# An antibody Fv against Transcriptional Coactivator p15

Our target was Transcriptional Coactivator p15 (PC4) from Clostridia: MITINKSGNEQLRIQSGTYKGIEYIDIRVYYYNAAQQEWKPSRKGVAFKRELLLEVVRALEQVAGEHKQQAS

Our starting Fv, numbered sequentially along each chain, was: VH: EVQLVESGGGLVQPGGSLRLSCAASGYTYSLYVDHWVRQAPGKGLEWVGYNFGLIGSSNYNEKFKGRFTISSDKSKNTAYLQMNSLRAEDTAVYYCSREDLETDPLYWGQGTLVTVSS VL: DIQMTQSPSSLSASVGDRVTITCRASQAISSKLAWYQQKPGKAPKLLIYSASTLNTGVPSRFSGSGSGTDFTLTISSLQPEDFATYYCQESYSFPDTFGQGTKVEIK

Predicted structure:
């Protein structure tokens, strides 16, 4: 599990999981519940089958380098 | 509190079709899987299939030979069971249940009766 | 497919009795087993999940044990509201499978 601080009481969490042989990736906002002193998942997120992971990574790399690639 | 409410059951003739709905309320979307389970009168529980809507995956008990389709509408927080080519042996109470992959509890609806008869 | 065999199919018991119901899987399912209680005309109620974890709100007289292929539901002191049919369910692999049920009746 990889955690990225998003804001004061929100984290972006990137996790892999398996459900009955299906591997998936979940990217989701977690929020801190002060009453329970726990981080809780929110409905803000996406999940996809692991077979799409490389495409997602490539797409994110393209977004990150978008202006730099145009300069070449 | 999570609540599941099935609807769409009723009387249908053999060879007919029916779509059941399972509306969820309470706990919002996290990682969950929606199941359909049926129980014929005086019989035990029989698993129909699941839909893991967040990743677009469904699987079915082979017994139904593609006659049944499970889907979901994330925007309505609703799961569906489409039943086609219905037979008398499909007469049962149909339950939806939601498996929360974060906490592992299964939530169940109250069931909706489907009767397949001439 | 994994087959789930419950024993016994039915039993008669008195209030206060210790009741034991077993469930055997045709192959190892780790601890991916749940126990349900069902009363006539009602939806199944989850009692135990992950073989031994008591669901919220379920009385402590219910307990589950086992792993692999052999699982047990125990009611330590049977109460009037416990007369029902009990089912096990494996969720280890596709498809999910229920046991045939155990009916617990008043003696």
């Amino acid at each position: 599990m990889i955690t990225i601080n998003k804001s004061g009481n929100e984290q972006l969490r990137i996790q892999s999981g398996t459900y009955k042989g299906i591997e998936y990736i979940d990217i989701r906002v977690y929020y801190y519940n002060a009453a329970q002193q726990e981080w809780k998942p929110s409905r803000k997120g996406v999940a996809f089958k692991r077979e799409l992971l490389l495409e997602v990574v490539r797409a994110l790399e393209q977004v990150a380098g978008e202006h730099k690639q145009q300069a070449s | 509190e999570v609540q599941l409410v099935e609807s769409g059951g009723g009387l249908v003739q053999p060879g007919g079709s029916l779509r059941l709905s399972c509306a969820a309320s309470g706990y919002t979307y996290s990682l969950y899987v929606d199941h359909w389970v049926r129980q014929a009168p005086g019989k035990g529980l029989e698993w129909v299939g699941y839909n893991f809507g967040l990743i677009g995956s469904s699987n079915y008990n082979e017994k139904f030979k593609g006659r049944f389709t499970i889907s979901s509408d994330k925007s309505k927080n609703t799961a569906y069971l489409q039943m086609n080519s219905l037979r008398a042996e499909d007469t049962a109470v149909y339950y939806c249940s939601r498996e929360d992959l974060e906490t592992d509890p299964l939530y169940w609806g109250q069931g909706t009766l489907v009767t397949v008869s001439s | 497919d994994i087959q789930m065999t419950q024993s016994p199919s039915s039993l008669s018991a008195s209030v206060g009795d210790r009741v034991t119901i077993t469930c055997r899987a045709s192959q190892a399912i780790s601890s991916k087993l749940a126990w349900y209680q069902q009363k006539p005309g009602k939806a199944p109620k989850l009692l135990i999940y992950s073989a031994s974890t008591l669901n919220t709100g379920v009385p402590s007289r219910f307990s589950g044990s086992g792993s692999g292929t052999d699982f047990t539901l125990t009611i330590s002191s049977l109460q009037p509201e416990d007369f029902a049919t009990y089912y096990c369910q494996e969720s280890y692999s596709f498809p999910d499978t229920f046991g045939q049920g155990t009916k617990v009746e008043i003696k």

Every structure and binding outcome here was computed, not measured.

## Around target Tyr19 and Lys20

We began with heavy-chain p.Tyr50Lys and p.Asn59Glu and light-chain p.Phe94Leu and p.Asp96Asn. Tyr50 had rested against target Tyr19 and Asn59 had grazed Ile22; Phe94 had brushed target Lys20, Asp96's salt-bridge partner. The predicted interaction was greatly weakened. No reliable pose emerged, perhaps because a ring and a charge pair vanished together.

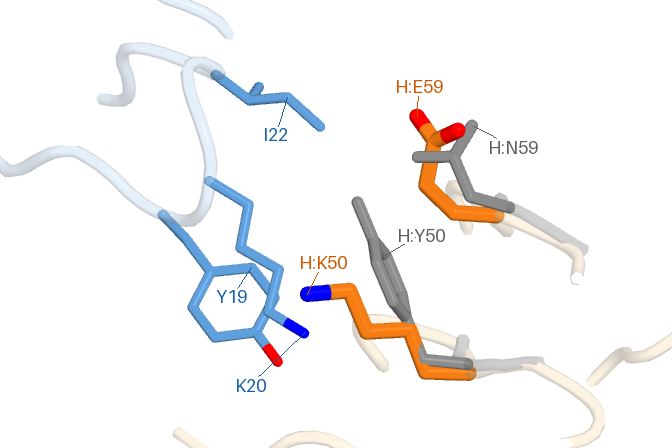
Heavy-chain p.Tyr50Lys and p.Asn59Glu are overlaid on the earlier pose near target Tyr19, Lys20 and Ile22, with old side chains gray, new ones orange and target residues blue. Here and below, any dashes link polar atoms that lie close in one sampled model; only those that persist from model to model count as bonds in the text.

Trial 2 combined heavy-chain p.Ser30Asn, p.Ser57Tyr and p.Leu101His with light-chain p.Asp96Ala. The serines had skimmed the target, Leu101 had met its Tyr19, and Asp96 its Lys20. In silico, affinity declined relative to the baseline, still our starting design. The pose was uncertain, though alanine could not have kept the salt bridge.

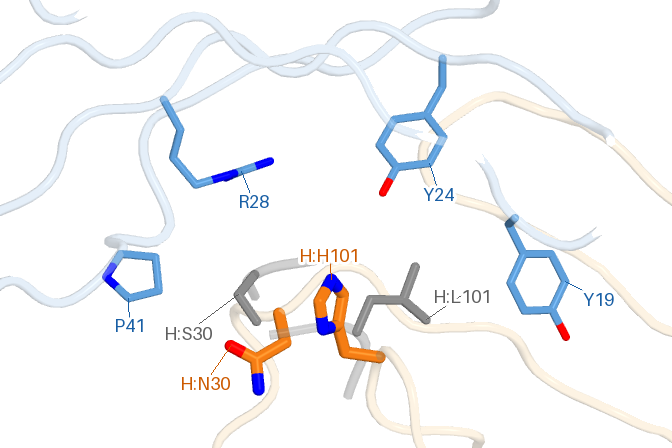
Heavy-chain p.Leu101His and p.Ser30Asn appear with target Tyr19, Tyr24, Arg28 and Pro41.

Next came heavy-chain p.Val33Ile and p.Phe52Glu with light-chain p.Tyr92His. Val33 had touched target Tyr19, Phe52 both Tyr19 and Tyr24, and Tyr92 had grazed Lys20. Predicted binding strength shrank sharply. Without a trustworthy pose, we could only suspect that a charge sat badly against two aromatic rings.

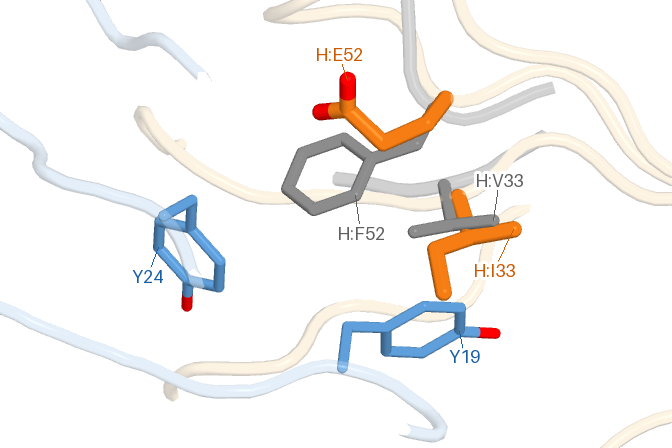
Heavy-chain p.Phe52Glu and p.Val33Ile are overlaid on the earlier pose beside target Tyr19 and Tyr24.

Trial 4 brought heavy-chain p.Tyr27Thr, p.Tyr29Gly, p.Tyr50Leu and p.Phe52Tyr. The first two positions had made little contact, while the others both met target Tyr19. Modelled in complex, this was seemingly a weaker binder. Its placement was unclear, but disturbing two aromatic neighbours may have loosened the fit.

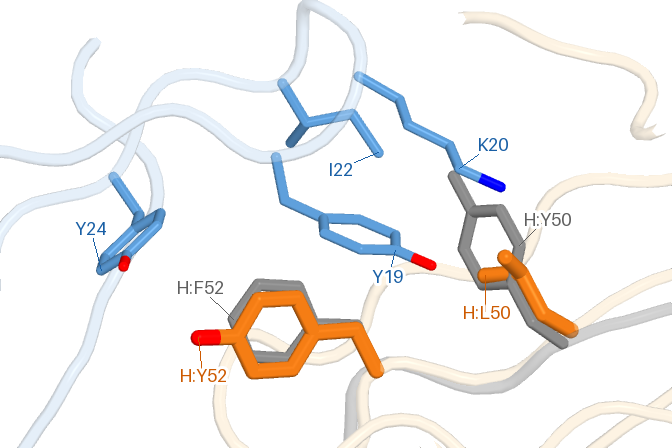
Heavy-chain p.Phe52Tyr and p.Tyr50Leu appear with target Tyr19, Lys20, Ile22 and Tyr24.

Trial 5 joined heavy-chain p.Thr28Pro and p.Phe52Trp to light-chain p.Asp96Trp. Thr28 had brushed target Arg43, Phe52 had lain against the two tyrosines, and Asp96 had paired with Lys20. Binding was expected to decrease steeply. No dependable pose formed; added bulk and the missing charge were both plausible causes.

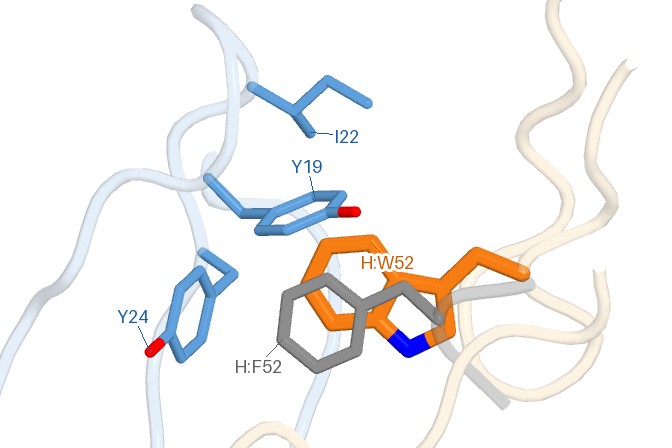
Heavy-chain p.Phe52Trp is shown with target Tyr19, Ile22 and Tyr24.

## The target's strands and neighbouring loops

Trial 6 made heavy-chain p.Thr28Ile, p.Ser30Ala and p.Ser57Ala. These hydroxyl-bearing residues had only skimmed target Arg43, Arg28, and Ile22 with Lys49, respectively. The predicted interaction was strengthened, and this became the baseline.

Ile28 now leaned on target Arg43. Ala30 nestled against target Arg28 and Pro41, its backbone hydrogen-bonding to Arg28, while Ala57 stayed peripheral. Target Lys20 also gained contact with heavy-chain Tyr50 and a hydrogen bond from the light-chain Ser91 backbone. Arginine has a hydrocarbon stem, which may explain why nonpolar neighbours suited it.

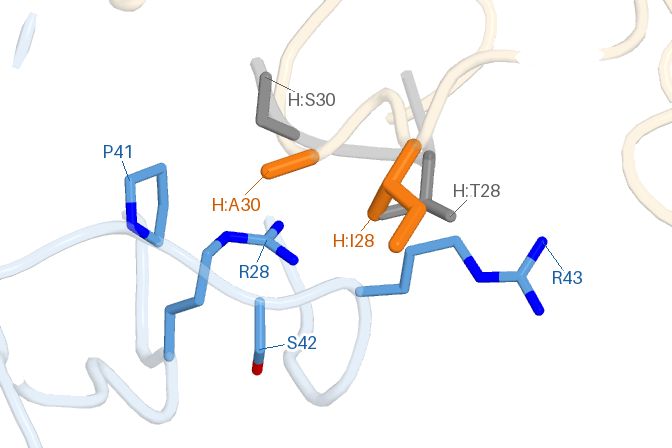
Heavy-chain p.Ser30Ala and p.Thr28Ile appear with target Arg28, Pro41, Ser42 and Arg43.

Then came heavy-chain p.Tyr50Leu, p.Ile55Lys and p.Glu102Leu. Tyr50 had met target Tyr19 and Lys20; Ile55 had covered Tyr24, Ala47, Phe48 and Lys49; Glu102 had hydrogen-bonded to Tyr30 and touched Pro41. In silico, affinity fell far below the baseline.

The pose shifted. Leu50 kept only target Tyr19, Lys55 moved to Ile22, and Leu102 met Arg28 and Pro41, while binder residues 28 and 30 lost their packing. Lysine probably suited isoleucine's largely nonpolar patch poorly.

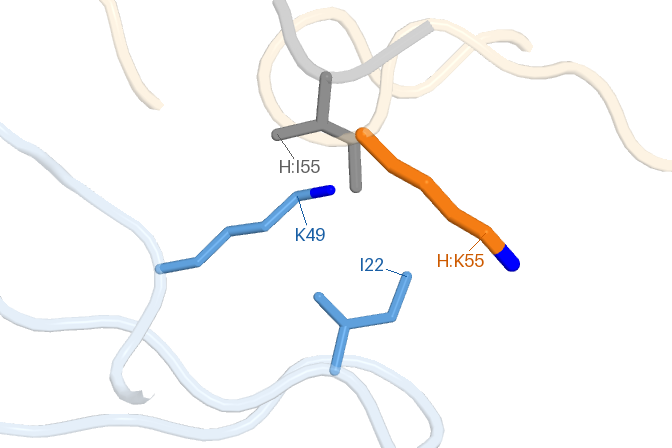
Heavy-chain p.Ile55Lys appears near target Ile22 and Lys49, with the old binder overlaid on the new pose.

Trial 8 combined heavy-chain p.Pro105Val with light-chain p.Ser93Gly, p.Phe94Ser and p.Pro95Thr. Neither proline had steadily touched the target; Ser93's backbone had hydrogen-bonded to its Lys20, and Phe94 had packed there. Predicted binding strength grew, and all four changes were carried forward.

Gly93 kept the hydrogen bond, Ser94 and Thr95 only grazed target Lys20, and Val105 made no lasting contact. Those contacts did not explain the gain, though the loops may have settled more easily.

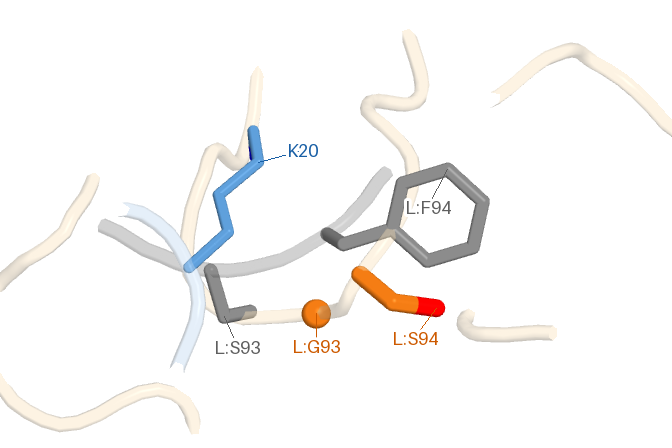
Light-chain p.Ser93Gly and p.Phe94Ser are shown beside target Lys20.

Trial 9 made heavy-chain p.Leu31Asn, p.Ile55Asp and p.Glu102Val. Leu31 had touched target Asp26, Ile55 the patch around Phe48, and Glu102 Tyr30 and Pro41. In the model, this was seemingly a much weaker binder.

Asp55 formed a salt bridge with target Lys49, Asn31 moved to Tyr24 and Ala47, and Val102 met Arg28 and Pro41. But the pose shifted, costing heavy-chain Ala30 its packing and heavy-chain His35 its hydrogen bond to target Tyr19. One new charge pair apparently could not repay those losses.

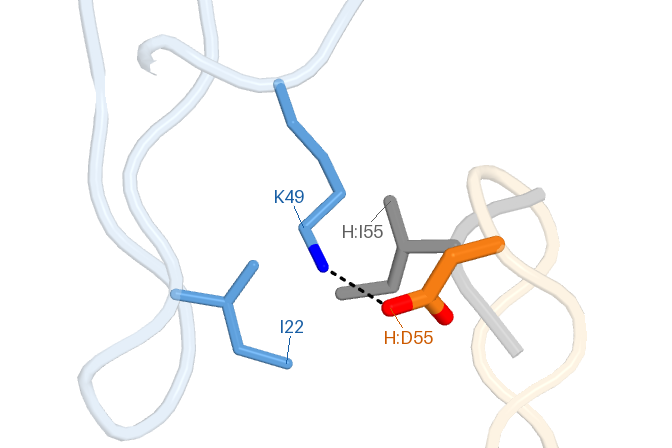
Heavy-chain p.Ile55Asp appears near target Ile22 and Lys49, with the old binder overlaid on the new pose.

## The target's Tyr19 and Tyr24 rings

Trial 10 introduced heavy-chain p.Tyr29Lys, p.Tyr50Lys, p.Glu99Arg and p.Leu101Met. Tyr29 had brushed target Arg43; the other three had surrounded target Tyr19, with Glu99 hydrogen-bonded to it. Binding was expected to drop far below the baseline. No credible pose remained, possibly because three new positive charges faced a surface already rich in lysine and arginine.

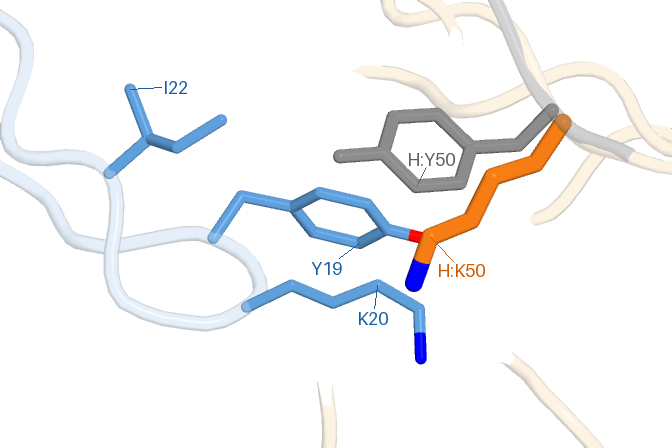
Heavy-chain p.Tyr50Lys is overlaid on the earlier pose near target Tyr19, Lys20 and Ile22.

We turned to heavy-chain p.Val33Met, p.Tyr50Asp and p.Ile55Leu. The first two positions had flanked target Tyr19, and Ile55 had spanned Tyr24 and Ala47 through Lys49. The predicted interaction was severely weakened, and the pose was unresolved. Acid had served no better than lysine at position 50, suggesting that the ring mattered, although neither was tested alone.

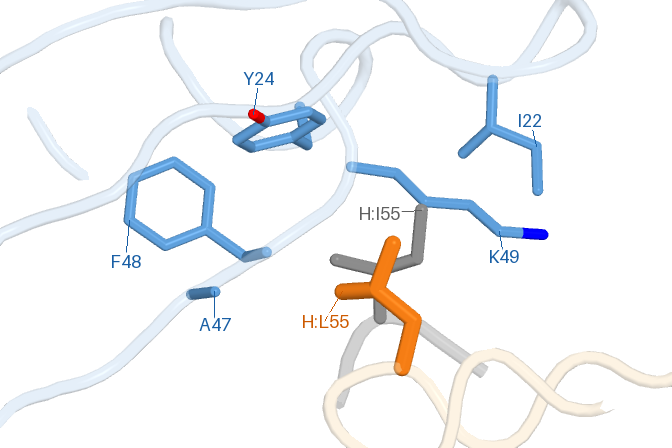
Heavy-chain p.Ile55Leu appears with target Ile22, Tyr24, Ala47, Phe48 and Lys49.

Trial 12 paired heavy-chain p.Tyr50Trp and p.Phe52Tyr with light-chain p.Gly93Lys. The old rings had shared target Tyr19, and Gly93's backbone had bonded to Lys20. In silico, affinity declined from the baseline.

Both new rings kept their partners. However, light-chain residues 91 and 93 lost their hydrogen bonds to target Lys20, while Thr95 gained one, and heavy-chain Ile55 left target Lys49. Staying aromatic was apparently no guarantee, and lysine facing lysine may have hurt.

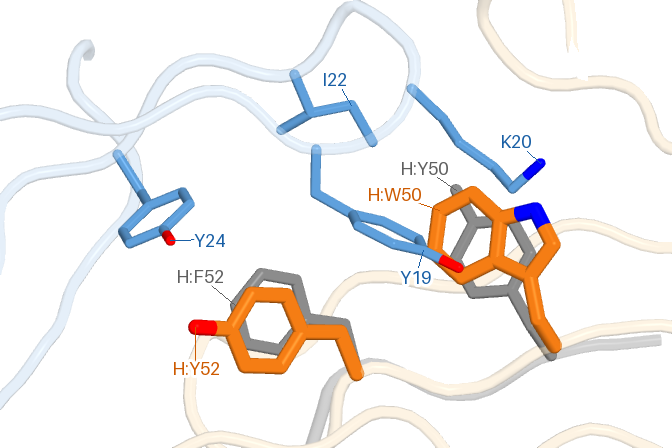
Heavy-chain p.Tyr50Trp and p.Phe52Tyr appear with target Tyr19, Lys20, Ile22 and Tyr24.

Trial 13 made heavy-chain p.Leu31Ile and p.Ile55Val and light-chain p.Ser94Pro. Leu31 had met target Asp26, Ile55 its usual patch, and Ser94 the edge of Lys20. Predicted binding strength shrank.

Ile31 and Pro94 kept the old contacts, but Val55, one carbon shorter, no longer reached target Tyr24. Heavy-chain Ile28 also left target Arg43. Even conservative changes seemed to thin the packing.

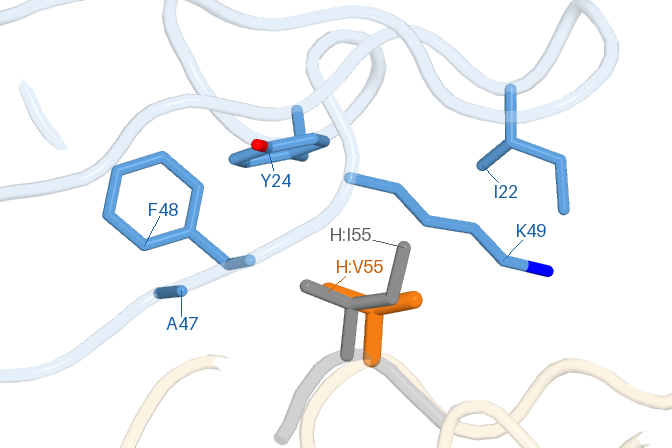
Heavy-chain p.Ile55Val appears with target Ile22, Tyr24, Ala47, Phe48 and Lys49.

## Around target Pro41, Arg43 and Ala47

Trial 14 combined heavy-chain p.Gly56Asp and p.Glu102Pro with light-chain p.Gly93Glu. Gly56 had skimmed target Lys49, Glu102 had engaged Tyr30 and Pro41, and Gly93 had bonded to Lys20. The modelled variant was seemingly a weaker binder.

Pro102 lost steady contact, Glu93 lost the backbone bond, and neither new acid formed a salt bridge. Opposite charge nearby was apparently not enough.

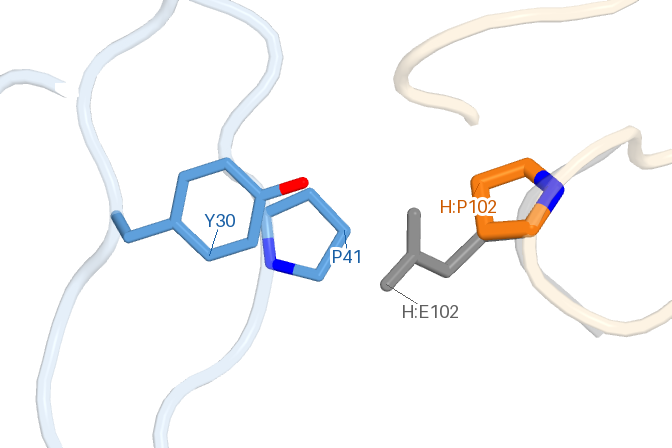
Heavy-chain p.Glu102Pro is shown with target Tyr30 and Pro41.

Next were heavy-chain p.Ile28Phe and p.Phe52Leu with light-chain p.Ser91Arg. Ile28 had leaned on target Arg43, Phe52 had bridged Tyr19 and Tyr24, and Ser91's backbone had bonded to Lys20. Binding was expected to decrease relative to the baseline.

Phe28 and Arg91 preserved those contacts, but Leu52 reached only target Tyr19. Losing Tyr24 was a plausible cause, as was placing arginine beside Lys20.

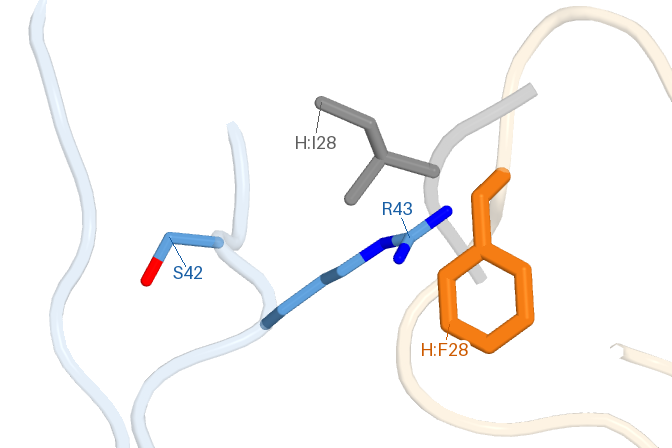
Heavy-chain p.Ile28Phe appears with target Ser42 and Arg43.

Trial 16 made heavy-chain p.Tyr29Pro, p.Leu54Ser and p.Leu106Lys. Tyr29 had brushed target Arg43, Leu54 had grazed Ala47, and Leu106 had made no steady contact. The predicted interaction was strengthened, and we kept these changes. Ser54 still grazed target Ala47, while Pro29 and Lys106 had no consistent partner, so contacts left the gain unexplained.

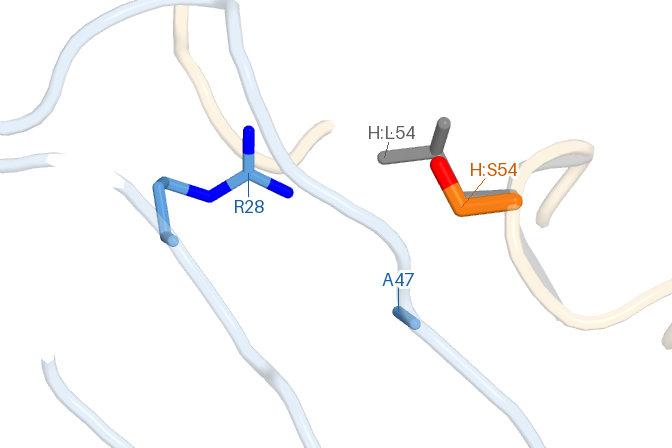
Heavy-chain p.Leu54Ser appears with target Arg28 and Ala47.

## What this target wants

The best design carried the changes from trials 6, 8 and 16. It had a confidently modelled interface and far stronger predicted binding than the start.

Its sequence was: VH: EVQLVESGGGLVQPGGSLRLSCAASGYIPALYVDHWVRQAPGKGLEWVGYNFGSIGASNYNEKFKGRFTISSDKSKNTAYLQMNSLRAEDTAVYYCSREDLETDVKYWGQGTLVTVSS VL: DIQMTQSPSSLSASVGDRVTITCRASQAISSKLAWYQQKPGKAPKLLIYSASTLNTGVPSRFSGSGSGTDFTLTISSLQPEDFATYYCQESYGSTDTFGQGTKVEIK

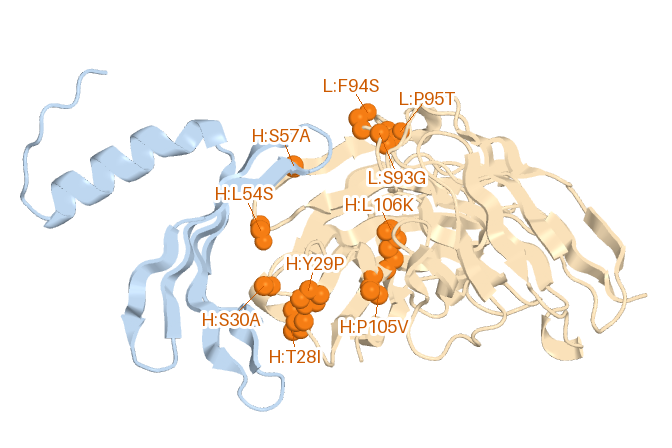
The final complex shows the target in pale blue and the binder in pale orange, with side chains differing from the start as orange spheres.

The predictions favored enclosing target Tyr19 with heavy-chain Val33, Tyr50, Phe52 and Leu101, secured by hydrogen bonds from His35 and Glu99. They favored phenylalanine at heavy-chain 52, reaching target Tyr24, and isoleucine at 55, spanning target Tyr24 and Ala47 through Lys49.

For target Lys20, they favored the acid of light-chain Asp96 and backbone hydrogen bonds from small residues at 91 and 93. At the rim, they favored nonpolar heavy-chain Ile28, Ala30 and Leu31 against target Arg43, Arg28 and Asp26, respectively, with Glu102 retained by target Pro41.

Since changes always came in groups, individual roles remained inferences. Still, every variant replacing heavy-chain Tyr50, Phe52, Ile55 or Glu102, or light-chain Asp96, was predicted to bind less well. The predictions thus favored refining the periphery while avoiding new charges in the packed core, resized rings, and long charged side chains at light-chain 91 and 93.